# An antibody Fv against a bacterial RidA family protein

The target is a bacterial protein of the RidA family, possibly a single domain of it. The site combines helical surfaces with neighboring loops, and presents charged side chains, prolines and exposed backbone.

Target sequence: MSRTRCVSVSSNLGTVLASAHLTFDDVVKCNVFLVDMADFPALNEVYASHFREPFPARTTIGVASLPLGARVEIEMVAIAPSN

Starting Fv: VH: QVQLQQSGAELVKPGASVKLSCKASGYTYTRYRIYWVKQRPGQGLEWIGEIDVSLGVTNFNEKFKSKATLTVDKSSSTAYMQLSSLTSEDSAVYYCTRNRPLKYWGQGTLVTVSA VL: DIQMTQSPASLSVSVGETVTITCRASENIYNELAWYQQKQGKSPQLLVYAASFLADGVPSRFSGSGSGTQYSLKINSLQSEDFGSYYCQHSFKNTFTFGGGTKLEIK

Modelled complex:
């Protein structure tokens, strides 16, 4: 079983997955890091639109800062077929 | 070599039901989705619905919610679609496919509804 | 619901020509767009996913582009095996919609 970690700070989530030959259906866990929790409803609207039920497990937390001044970072953990 | 093997062609009468199968093979872990797609002769592709194999959760195109029932047998890696109250509008090829983007397609099952 | 408009519905072209097929969504689909080829009597085959990524084994004469609501599939220097039907598809906002299709025929 292969596991792949994909990290995005503000960009097209699908592009990050595609660069690793993965899709949203392969994702099993997401970790979402926000500098300002007031951004959560807008983020969640777009985020949820990429997935279908049952959704991957998700942790969402507020953080003091992110690298390069980013306001959002999303880490995705996926499982892909072994070949 | 992910493969999806679908059951054979069906010739059925109006008002009957049919149950189509889609057996997935070629990998060792069982978490995936099976999407079902309809194509009437000479026409385009139409999504029916999907099922998550692990939990059996389904999502449907509203057009097909009363027509199609989706189930899965995890032990055999086989998904099923039952079509009920068949009419001539249900005559089509039915495909199963695994996970978006729809990379792995079954060979299709032709259903012909004829009086 | 997000509407998909695929154009043209058909094309008659010669081997060696360059073709562009387009899909328009009624709202932003965030590059959640795929392109499929279907030859007569066969299952559809994935060409492009995430708007611009080629599926494994797809010739480089195929390319996808676009963002937001406007997406295109381009086929450079058509080969005889490229004739058939082409479909775009999105699955954003818990929907799943194919475009109406484009039939690509030999002139």
């Amino acid at each position: 079983m292969s596991r792949t970690r994909c990290v995005s700070v503000s960009s097209n989530l699908g592009t990050v997955l595609a660069s690793a030959h993965l899709t949203f259906d392969d994702v099993v866990k997401c970790n979402v890091f926000l500098v300002d929790m007031a951004d959560f409803p807008a983020l969640n609207e777009v985020y949820a639109s990429h997935f279908r039920e049952p959704f991957p497990a998700r942790t969402t937390i507020g953080v003091a800062s992110l690298p390069l001044g980013a306001r959002v970072e999303i880490e995705m953990v996926a499982i892909a077929p072994s070949n | 070599q992910v493969q999806l093997q679908q059951s054979g062609a069906e010739l059925v009468k109006p008002g009957a039901s049919v149950k189509l199968s889609c057996k997935a093979s070629g990998y060792t872990y069982t978490r995936y989705r099976i999407y079902w797609v309809k194509q009437r002769p000479g026409q385009g592709l139409e999504w029916i619905g999907e099922i998550d194999v692990s939990l059996g959760v389904t999502n449907f195109n509203e057009k097909f919610k009363s027509k199609a029932t989706l189930t899965v047998d995890k032990s055999s890696s086989t998904a099923y679609m039952q079509l009920s109250s068949l009419t001539s509008e249900d005559s089509a090829v039915y495909y199963c496919t695994r996970n978006r983007p729809l990379k792995y397609w079954g060979q299709g099952t032709l259903v012909t509804v004829s009086a | 619901d997000i509407q998909m408009t695929q154009s043209p519905a058909s094309l008659s072209v010669s081997v060696g020509e360059t073709v562009t097929i387009t899909c328009r969504a009624s709202e932003n689909i965030y590059n959640e767009l795929a392109w499929y080829q279907q030859k007569q009597g066969k299952s559809p085959q994935l060409l492009v996913y995430a708007a611009s990524f080629l599926a494994d084994g797809v010739p480089s004469r195929f390319s996808g582009s676009g963002s937001g609501t406007q997406y295109s599939l381009k086929i450079n220097s058509l080969q005889s095996e490229d004739f058939g039907s082409y479909y775009c598809q999105h699955s954003f906002k818990n929907t799943f919609t194919f475009g109406g299709g484009t039939k690509l025929e030999i002139k």

All structures and binding outcomes here are computed predictions, and none comes from an experiment. HC and LC mark the binder's heavy and light chains, each numbered sequentially rather than by an antibody scheme. Every mutant is made from and compared with the working design, the best one so far.

## The heavy chain around target Asp25 and Arg52

Changing HC Tyr35 to Asp, in CDR-H1, gives a poorer predicted binder than the starting design. The tyrosine hydrogen-bonds to target Asp25 and lies against Arg52, while the aspartate holds neither. Removing a large ring and placing a negative charge near target Asp25 are both plausible costs.

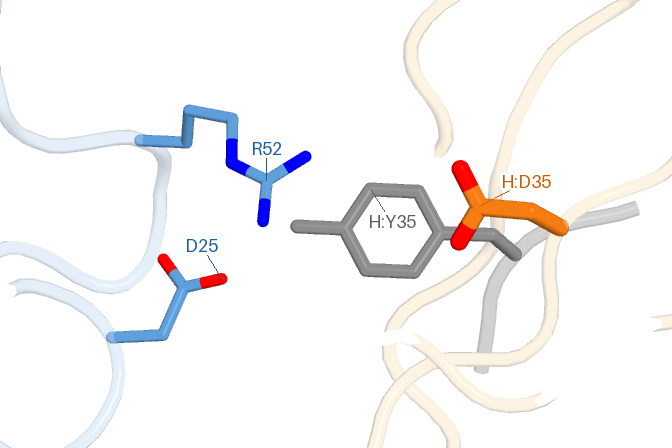
HC Tyr35 to Asp beside target Asp25 and Arg52, with the old side chain gray, the new one orange and target residues blue. The close-ups each come from a single predicted structure, whose polar contacts are dashed; some don't hold up in repeat predictions, and the text doesn't count them.

A mutant combining HC Tyr29 to Ala, HC Arg33 to Lys and HC Asp52 to Asn scores below the working design. In CDR-H1, alanine gives up contact with target Ile79. Lysine keeps a hydrogen bond to the backbone of target Glu53, but loses arginine's salt bridge to Asp25 and its bonds to the Arg52 and Pro54 backbone. HC Asn52 still rests on target Pro54, so the CDR-H1 losses seem the likelier cause.

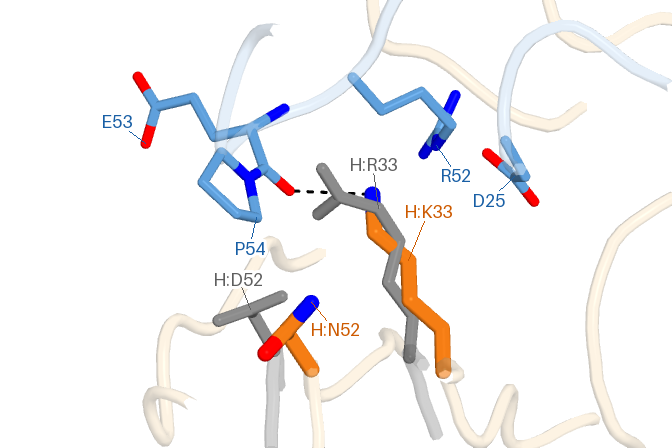
HC Arg33 to Lys and HC Asp52 to Asn, with target Asp25, Arg52, Glu53 and Pro54.

Together, HC Tyr35 to Asp, HC Val57 to Ile and HC Arg98 to Leu are computed to be unfavorable. Aspartate again leaves target Asp25 and Arg52. In CDR-H2, isoleucine keeps target Glu53 but loses Pro54, and in CDR-H3, leucine drops a faint contact with target Pro81. HC Asp35 is unfavorable alone, so the other changes cannot be judged.

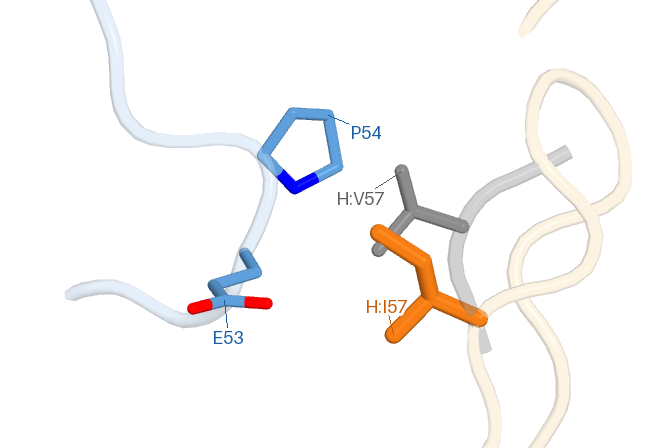
HC Val57 to Ile, with target Glu53 and Pro54.

## The helix around target Ala18 and the heavy-chain loops

Pairing HC Tyr35 to Trp with LC Phe53 to Asn leaves predicted binding about the same, and the pair is not kept. Tryptophan only grazes target Arg52. In CDR-L2, asparagine trades packing against target Thr15, Ala18 and Ser19 for a hydrogen bond to the Ala18 backbone. The pose shifts, with HC Tyr32 gaining bonds to target Ser82 and HC Arg33 losing its salt bridge, so gains and losses may cancel.

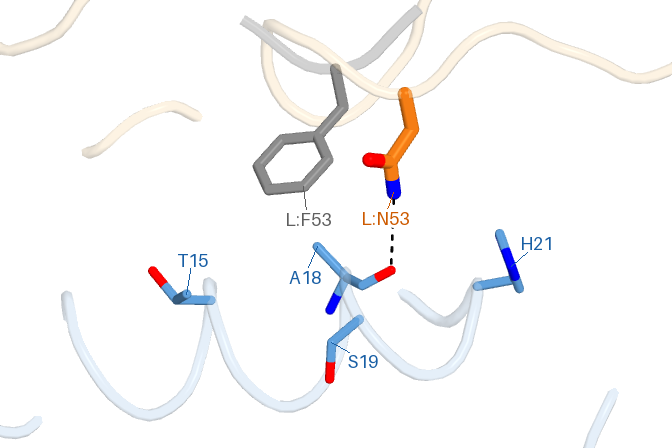
LC Phe53 to Asn, with target Thr15, Ala18, Ser19 and His21.

The predicted effect of LC Asn31 to Tyr with LC Ala50 to Lys is strongly negative. Both original residues sit at the edge of contact, the asparagine near target Asn12 and Thr15 and the alanine near target Gly14 and Ala18. The mutant cannot be placed reliably on the target, so its contacts are unknown. One or both larger side chains may crowd the helix.

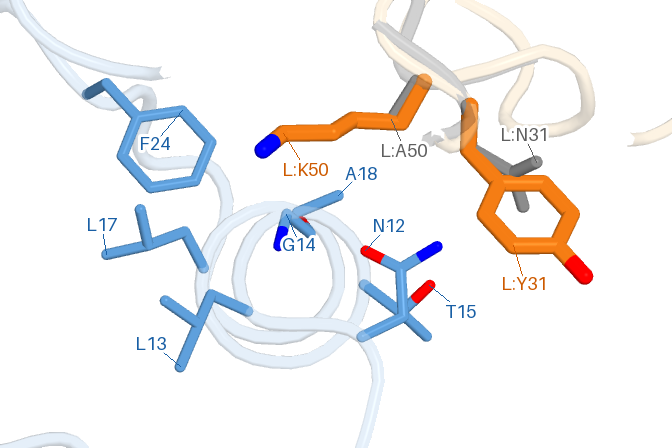
LC Asn31 to Tyr and LC Ala50 to Lys, laid onto the working design's pose near target Asn12, Gly14, Thr15 and Ala18.

With HC Leu55 to Tyr, HC Arg98 to Phe and LC Phe53 to Met, the Fv is a poorer predicted binder. Tyrosine covers target Pro54 as leucine does, and HC Phe98 has no lasting contact. Methionine keeps target Ala18 but not Thr15 or Ser19. A flexible chain may cover this helix less well than a flat ring, though the changes are not separated.

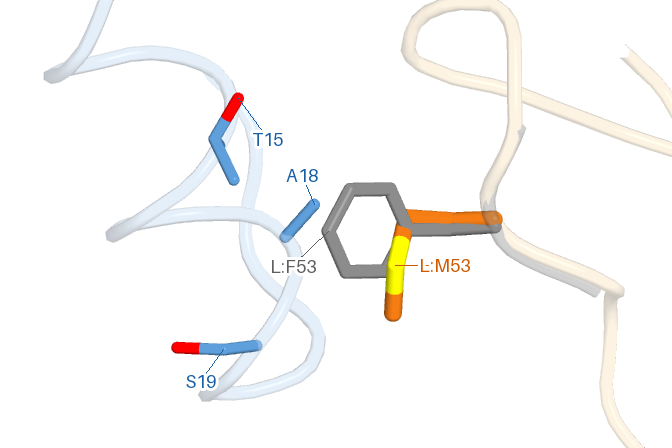
LC Phe53 to Met, with target Thr15, Ala18 and Ser19.

In CDR-H3, HC Asn99 to Leu plus HC Arg100 to Leu scores below the working design. HC Leu99 loses the hydrogen bond to target Asp26. HC Leu100 retains the main-chain bonds to target Thr23 and Asp25, but not the salt bridge to Asp25 or the bond to the His50 backbone. This acidic patch probably needs polar partners, which leucine cannot supply.

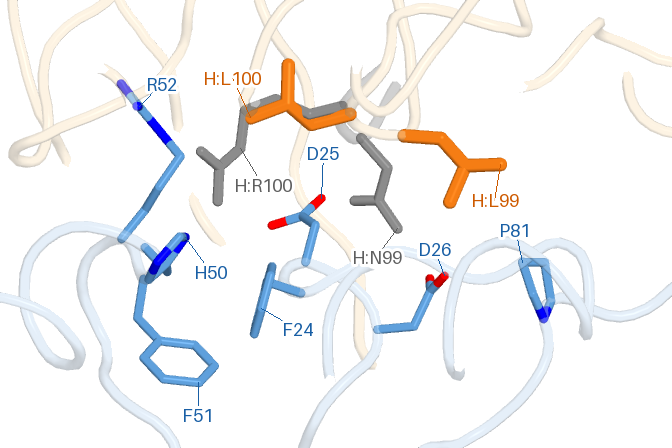
HC Asn99 to Leu and HC Arg100 to Leu, with target Asp25, Asp26, His50 and Arg52.

With HC Tyr35 to Trp, HC Asp52 to Phe and LC Tyr49 to Phe, the Fv is a better predicted binder and becomes the working design. At LC framework position 49, tyrosine packs against target Ala18 alone, whereas phenylalanine also reaches His21 and Thr23. HC Phe52 meets target Pro54 with an aromatic face, generally a better match for proline than a carboxylate. HC Trp35 gives up the bond to target Asp25, and HC Arg33 loses its salt bridge there, while HC Asn99 gains a hydrogen bond to it. Better nonpolar packing may explain the gain, but no single change can be credited.

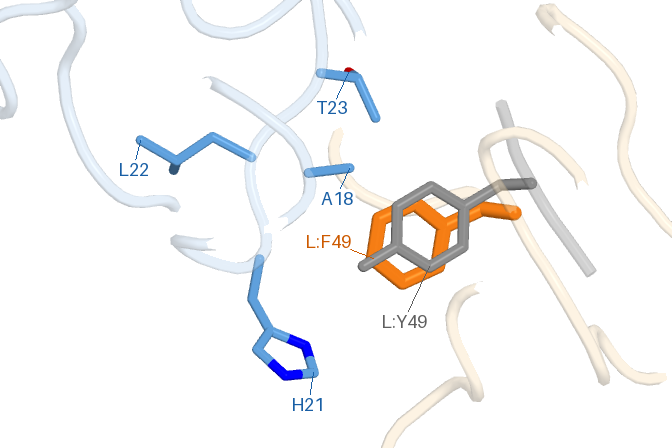
LC Tyr49 to Phe, with target Ala18, His21, Leu22 and Thr23.

HC Asn59 to Ser with LC Ala50 to Gly is computed to be unfavorable. Before and after, these positions only brush target Arg52 and Ala18, respectively, so their own contacts do not explain the result. The neighboring LC Phe49 does lose target Thr23, perhaps because glycine loosens the start of CDR-L2.

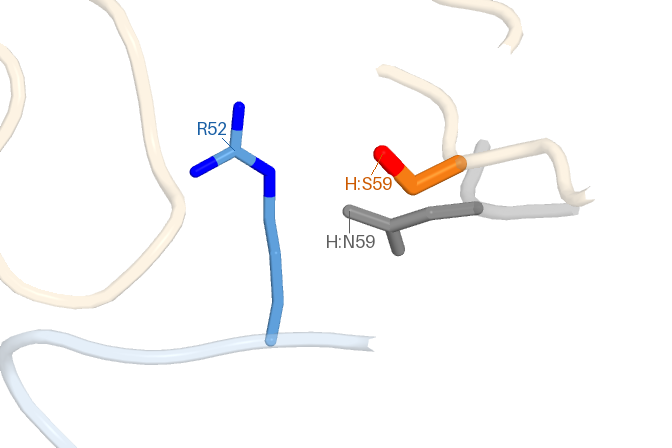
HC Asn59 to Ser, with target Arg52.

## The light-chain loops and the Arg52 region of the target

LC Tyr30 to Val with LC Ser91 to Arg is computed to be favorable, and both changes are carried forward. By this stage the CDR-L1 tyrosine has no stable contact, whereas the compact valine settles against target Val7 and Ser11. In CDR-L3, serine skims target Ser49, and arginine instead comes just within reach of Thr23 and Asp25. HC Pro101 also gains target Pro81. The new packing, a positive charge near the acidic patch, or both could be responsible.

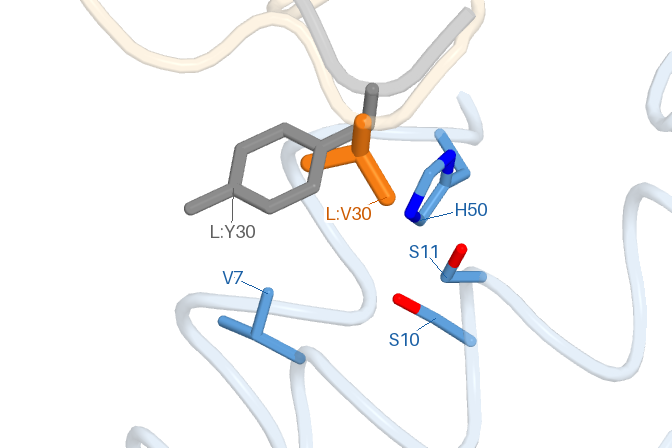
LC Tyr30 to Val, with target Val7, Ser10, Ser11 and His50.

On its own, HC Arg33 to Leu has a negative predicted effect. Arginine lies against target Arg52 and hydrogen-bonds to the Glu53 backbone, while leucine hardly reaches this loop. HC Asn99 and LC Asn94 lose hydrogen bonds as well. The arginine's reach and bonding appear to outweigh the cost of two nearby positive charges.

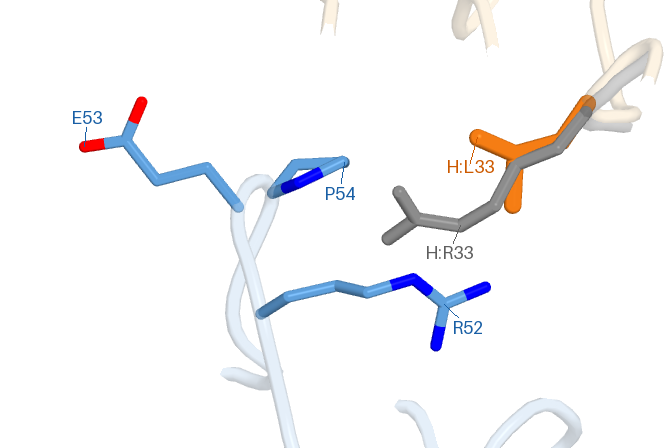
HC Arg33 to Leu, with target Arg52, Glu53 and Pro54.

The single change LC Phe53 to Leu scores below the working design. Like methionine, leucine keeps target Ala18 and loses Thr15 and Ser19, suggesting that the ring's breadth matters beyond its hydrophobicity. In the earlier neutral mutant, asparagine's backbone bond or the accompanying HC Trp35 may offset the missing ring.

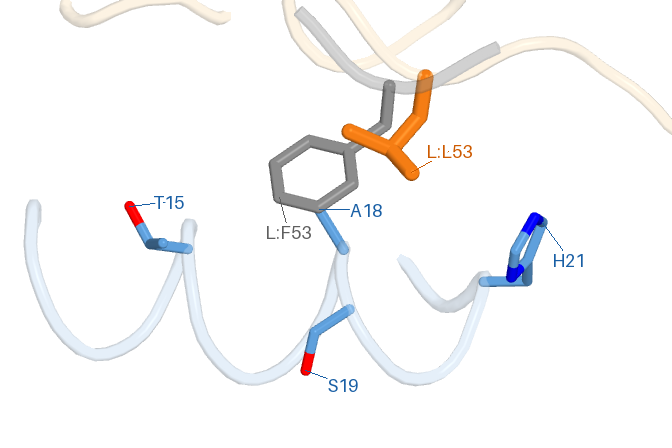
LC Phe53 to Leu, with target Thr15, Ala18, Ser19 and His21.

## The acidic patch and the target segment from Ser49 to Pro54

Combining HC Tyr27 to Asn, HC Arg100 to Trp and LC Glu32 to Met yields a poorer predicted binder. In the working design, HC Arg100 now forms a salt bridge with target Asp26 and bonds to the Asp25 and Ile79 backbone. Tryptophan loses these, though it hydrogen-bonds to target Asp26 and still contacts Pro81. LC Met32 stays against target His50 but loses the hydrogen bond to it and the contact with Phe24. HC Asn27 drops a marginal contact with target Ser82. The polar losses are a likely cause, but their shares are unknown.

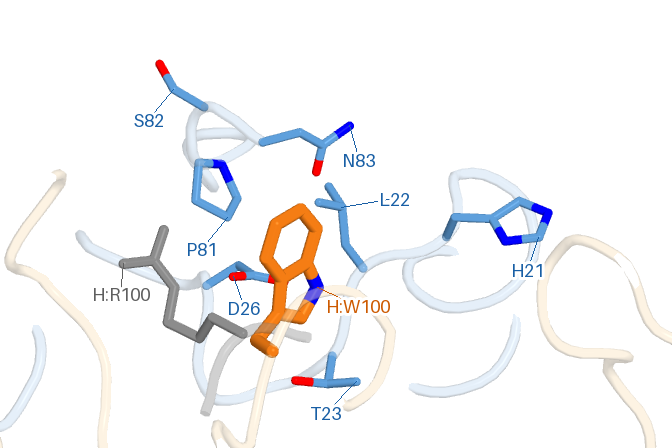
HC Arg100 to Trp, with target Thr23, Asp26, Pro81 and Ser82.

The predicted effect of LC Lys93 to Ser, in CDR-L3, is about neutral, and lysine stays. Serine loses the packing against target Ser49 but preserves the bond between the two backbones, which needs no particular side chain. Contacts lost by LC Asn94 may be balanced by those that HC Val57 and HC Asn59 gain with target Pro54 and Glu53.

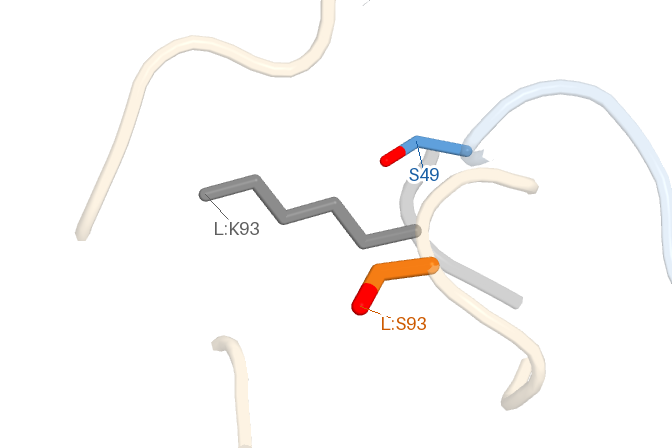
LC Lys93 to Ser, with target Ser49.

Changing HC Arg33 to Ser is computed to be unfavorable. The short side chain keeps neither the packing against target Arg52 nor the bond to the Glu53 backbone. HC Val57 and HC Asn59 gain contacts on that loop, apparently without compensating. As with leucine, relieving the like-charge pairing does not seem to repay the loss of arginine.

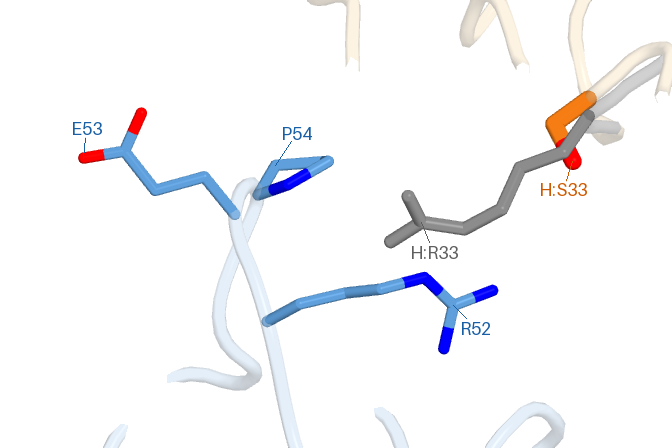
HC Arg33 to Ser, with target Arg52, Glu53 and Pro54.

The single change LC Phe96 to Val, in CDR-L3, scores above the working design and is kept. Phenylalanine presses against target Arg52, while valine makes no persistent target contact. HC Arg33 regains its bond to the target Pro54 backbone, and HC Val57 and HC Asn59 engage the same loop. Removing bulk may let that loop settle against the heavy chain. However, the latter two contacts also appear in the two preceding mutants, so they cannot explain the gain alone.

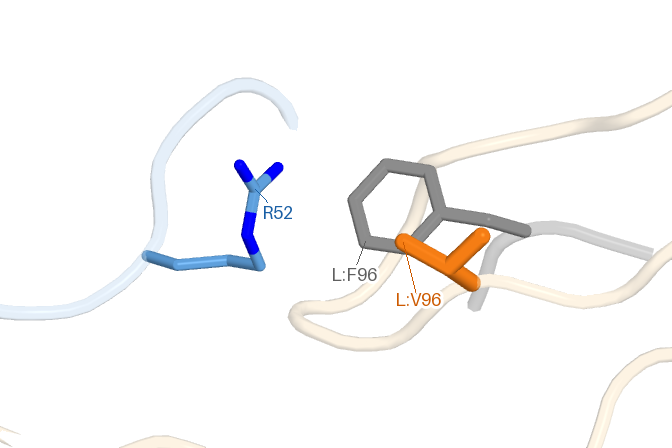
LC Phe96 to Val, with target Arg52.

For HC Asn59 to Gln with LC Phe49 to Val, the predicted effect is negative. The longer glutamine loses the bond to the target Glu53 backbone and only grazes Arg52. Valine gives up the ring's contacts with target Ala18, His21 and Thr23, probably because it is too short. Either loss could account for the result.

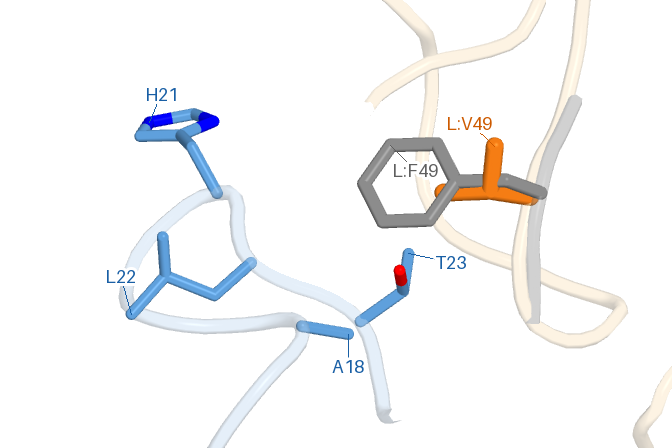
LC Phe49 to Val, with target Ala18, His21, Leu22 and Thr23.

## The whole interface

The best design overall carries HC Trp35, HC Phe52, LC Val30, LC Phe49, LC Arg91 and LC Val96. It is a far better predicted binder than the starting Fv, and its interface is modelled with confidence.

Final Fv: VH: QVQLQQSGAELVKPGASVKLSCKASGYTYTRYRIWWVKQRPGQGLEWIGEIFVSLGVTNFNEKFKSKATLTVDKSSSTAYMQLSSLTSEDSAVYYCTRNRPLKYWGQGTLVTVSA VL: DIQMTQSPASLSVSVGETVTITCRASENIVNELAWYQQKQGKSPQLLVFAASFLADGVPSRFSGSGSGTQYSLKINSLQSEDFGSYYCQHRFKNTVTFGGGTKLEIK

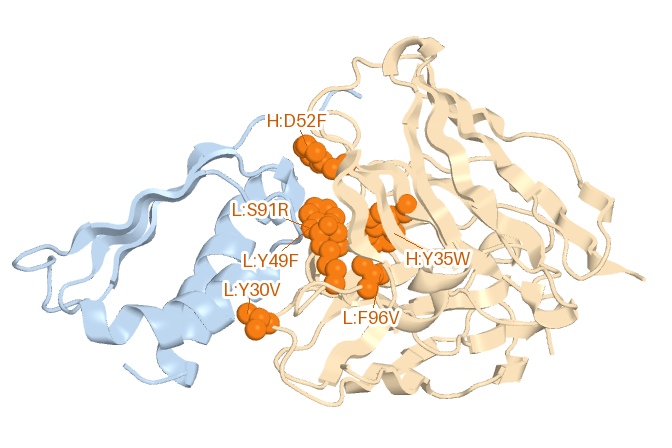
The final complex, with the target pale blue, the binder pale orange and side chains that differ from the start as orange spheres.

At the target's charged center, the predictions favor polar partners. HC Arg100 pairs with target Asp26, LC Arg91 and HC Asn99 engage target Asp25, and HC Glu50 forms a salt bridge with target Arg52. HC Arg33, which bonds along the target backbone from Arg52 to Pro54, has the most direct support from single changes. HC Asn59 and LC Glu32 add hydrogen bonds to target Glu53 and His50, respectively.

Around that center, the predictions favor aromatic rings: LC Phe49 and LC Phe53 near target Ala18, and HC Phe52 on target Pro54. Compact valines suit LC positions 30 and 96. Among these, only LC Phe53 and LC Val96 are supported by isolated changes.

The predictions argue against aspartate at HC position 35, shorter side chains at HC position 33, and leucines facing the acidic patch. They also disfavor aliphatic replacements for the light-chain rings near target Ala18 and, most strongly, the bulky pair LC Tyr31 and LC Lys50 beside that helix.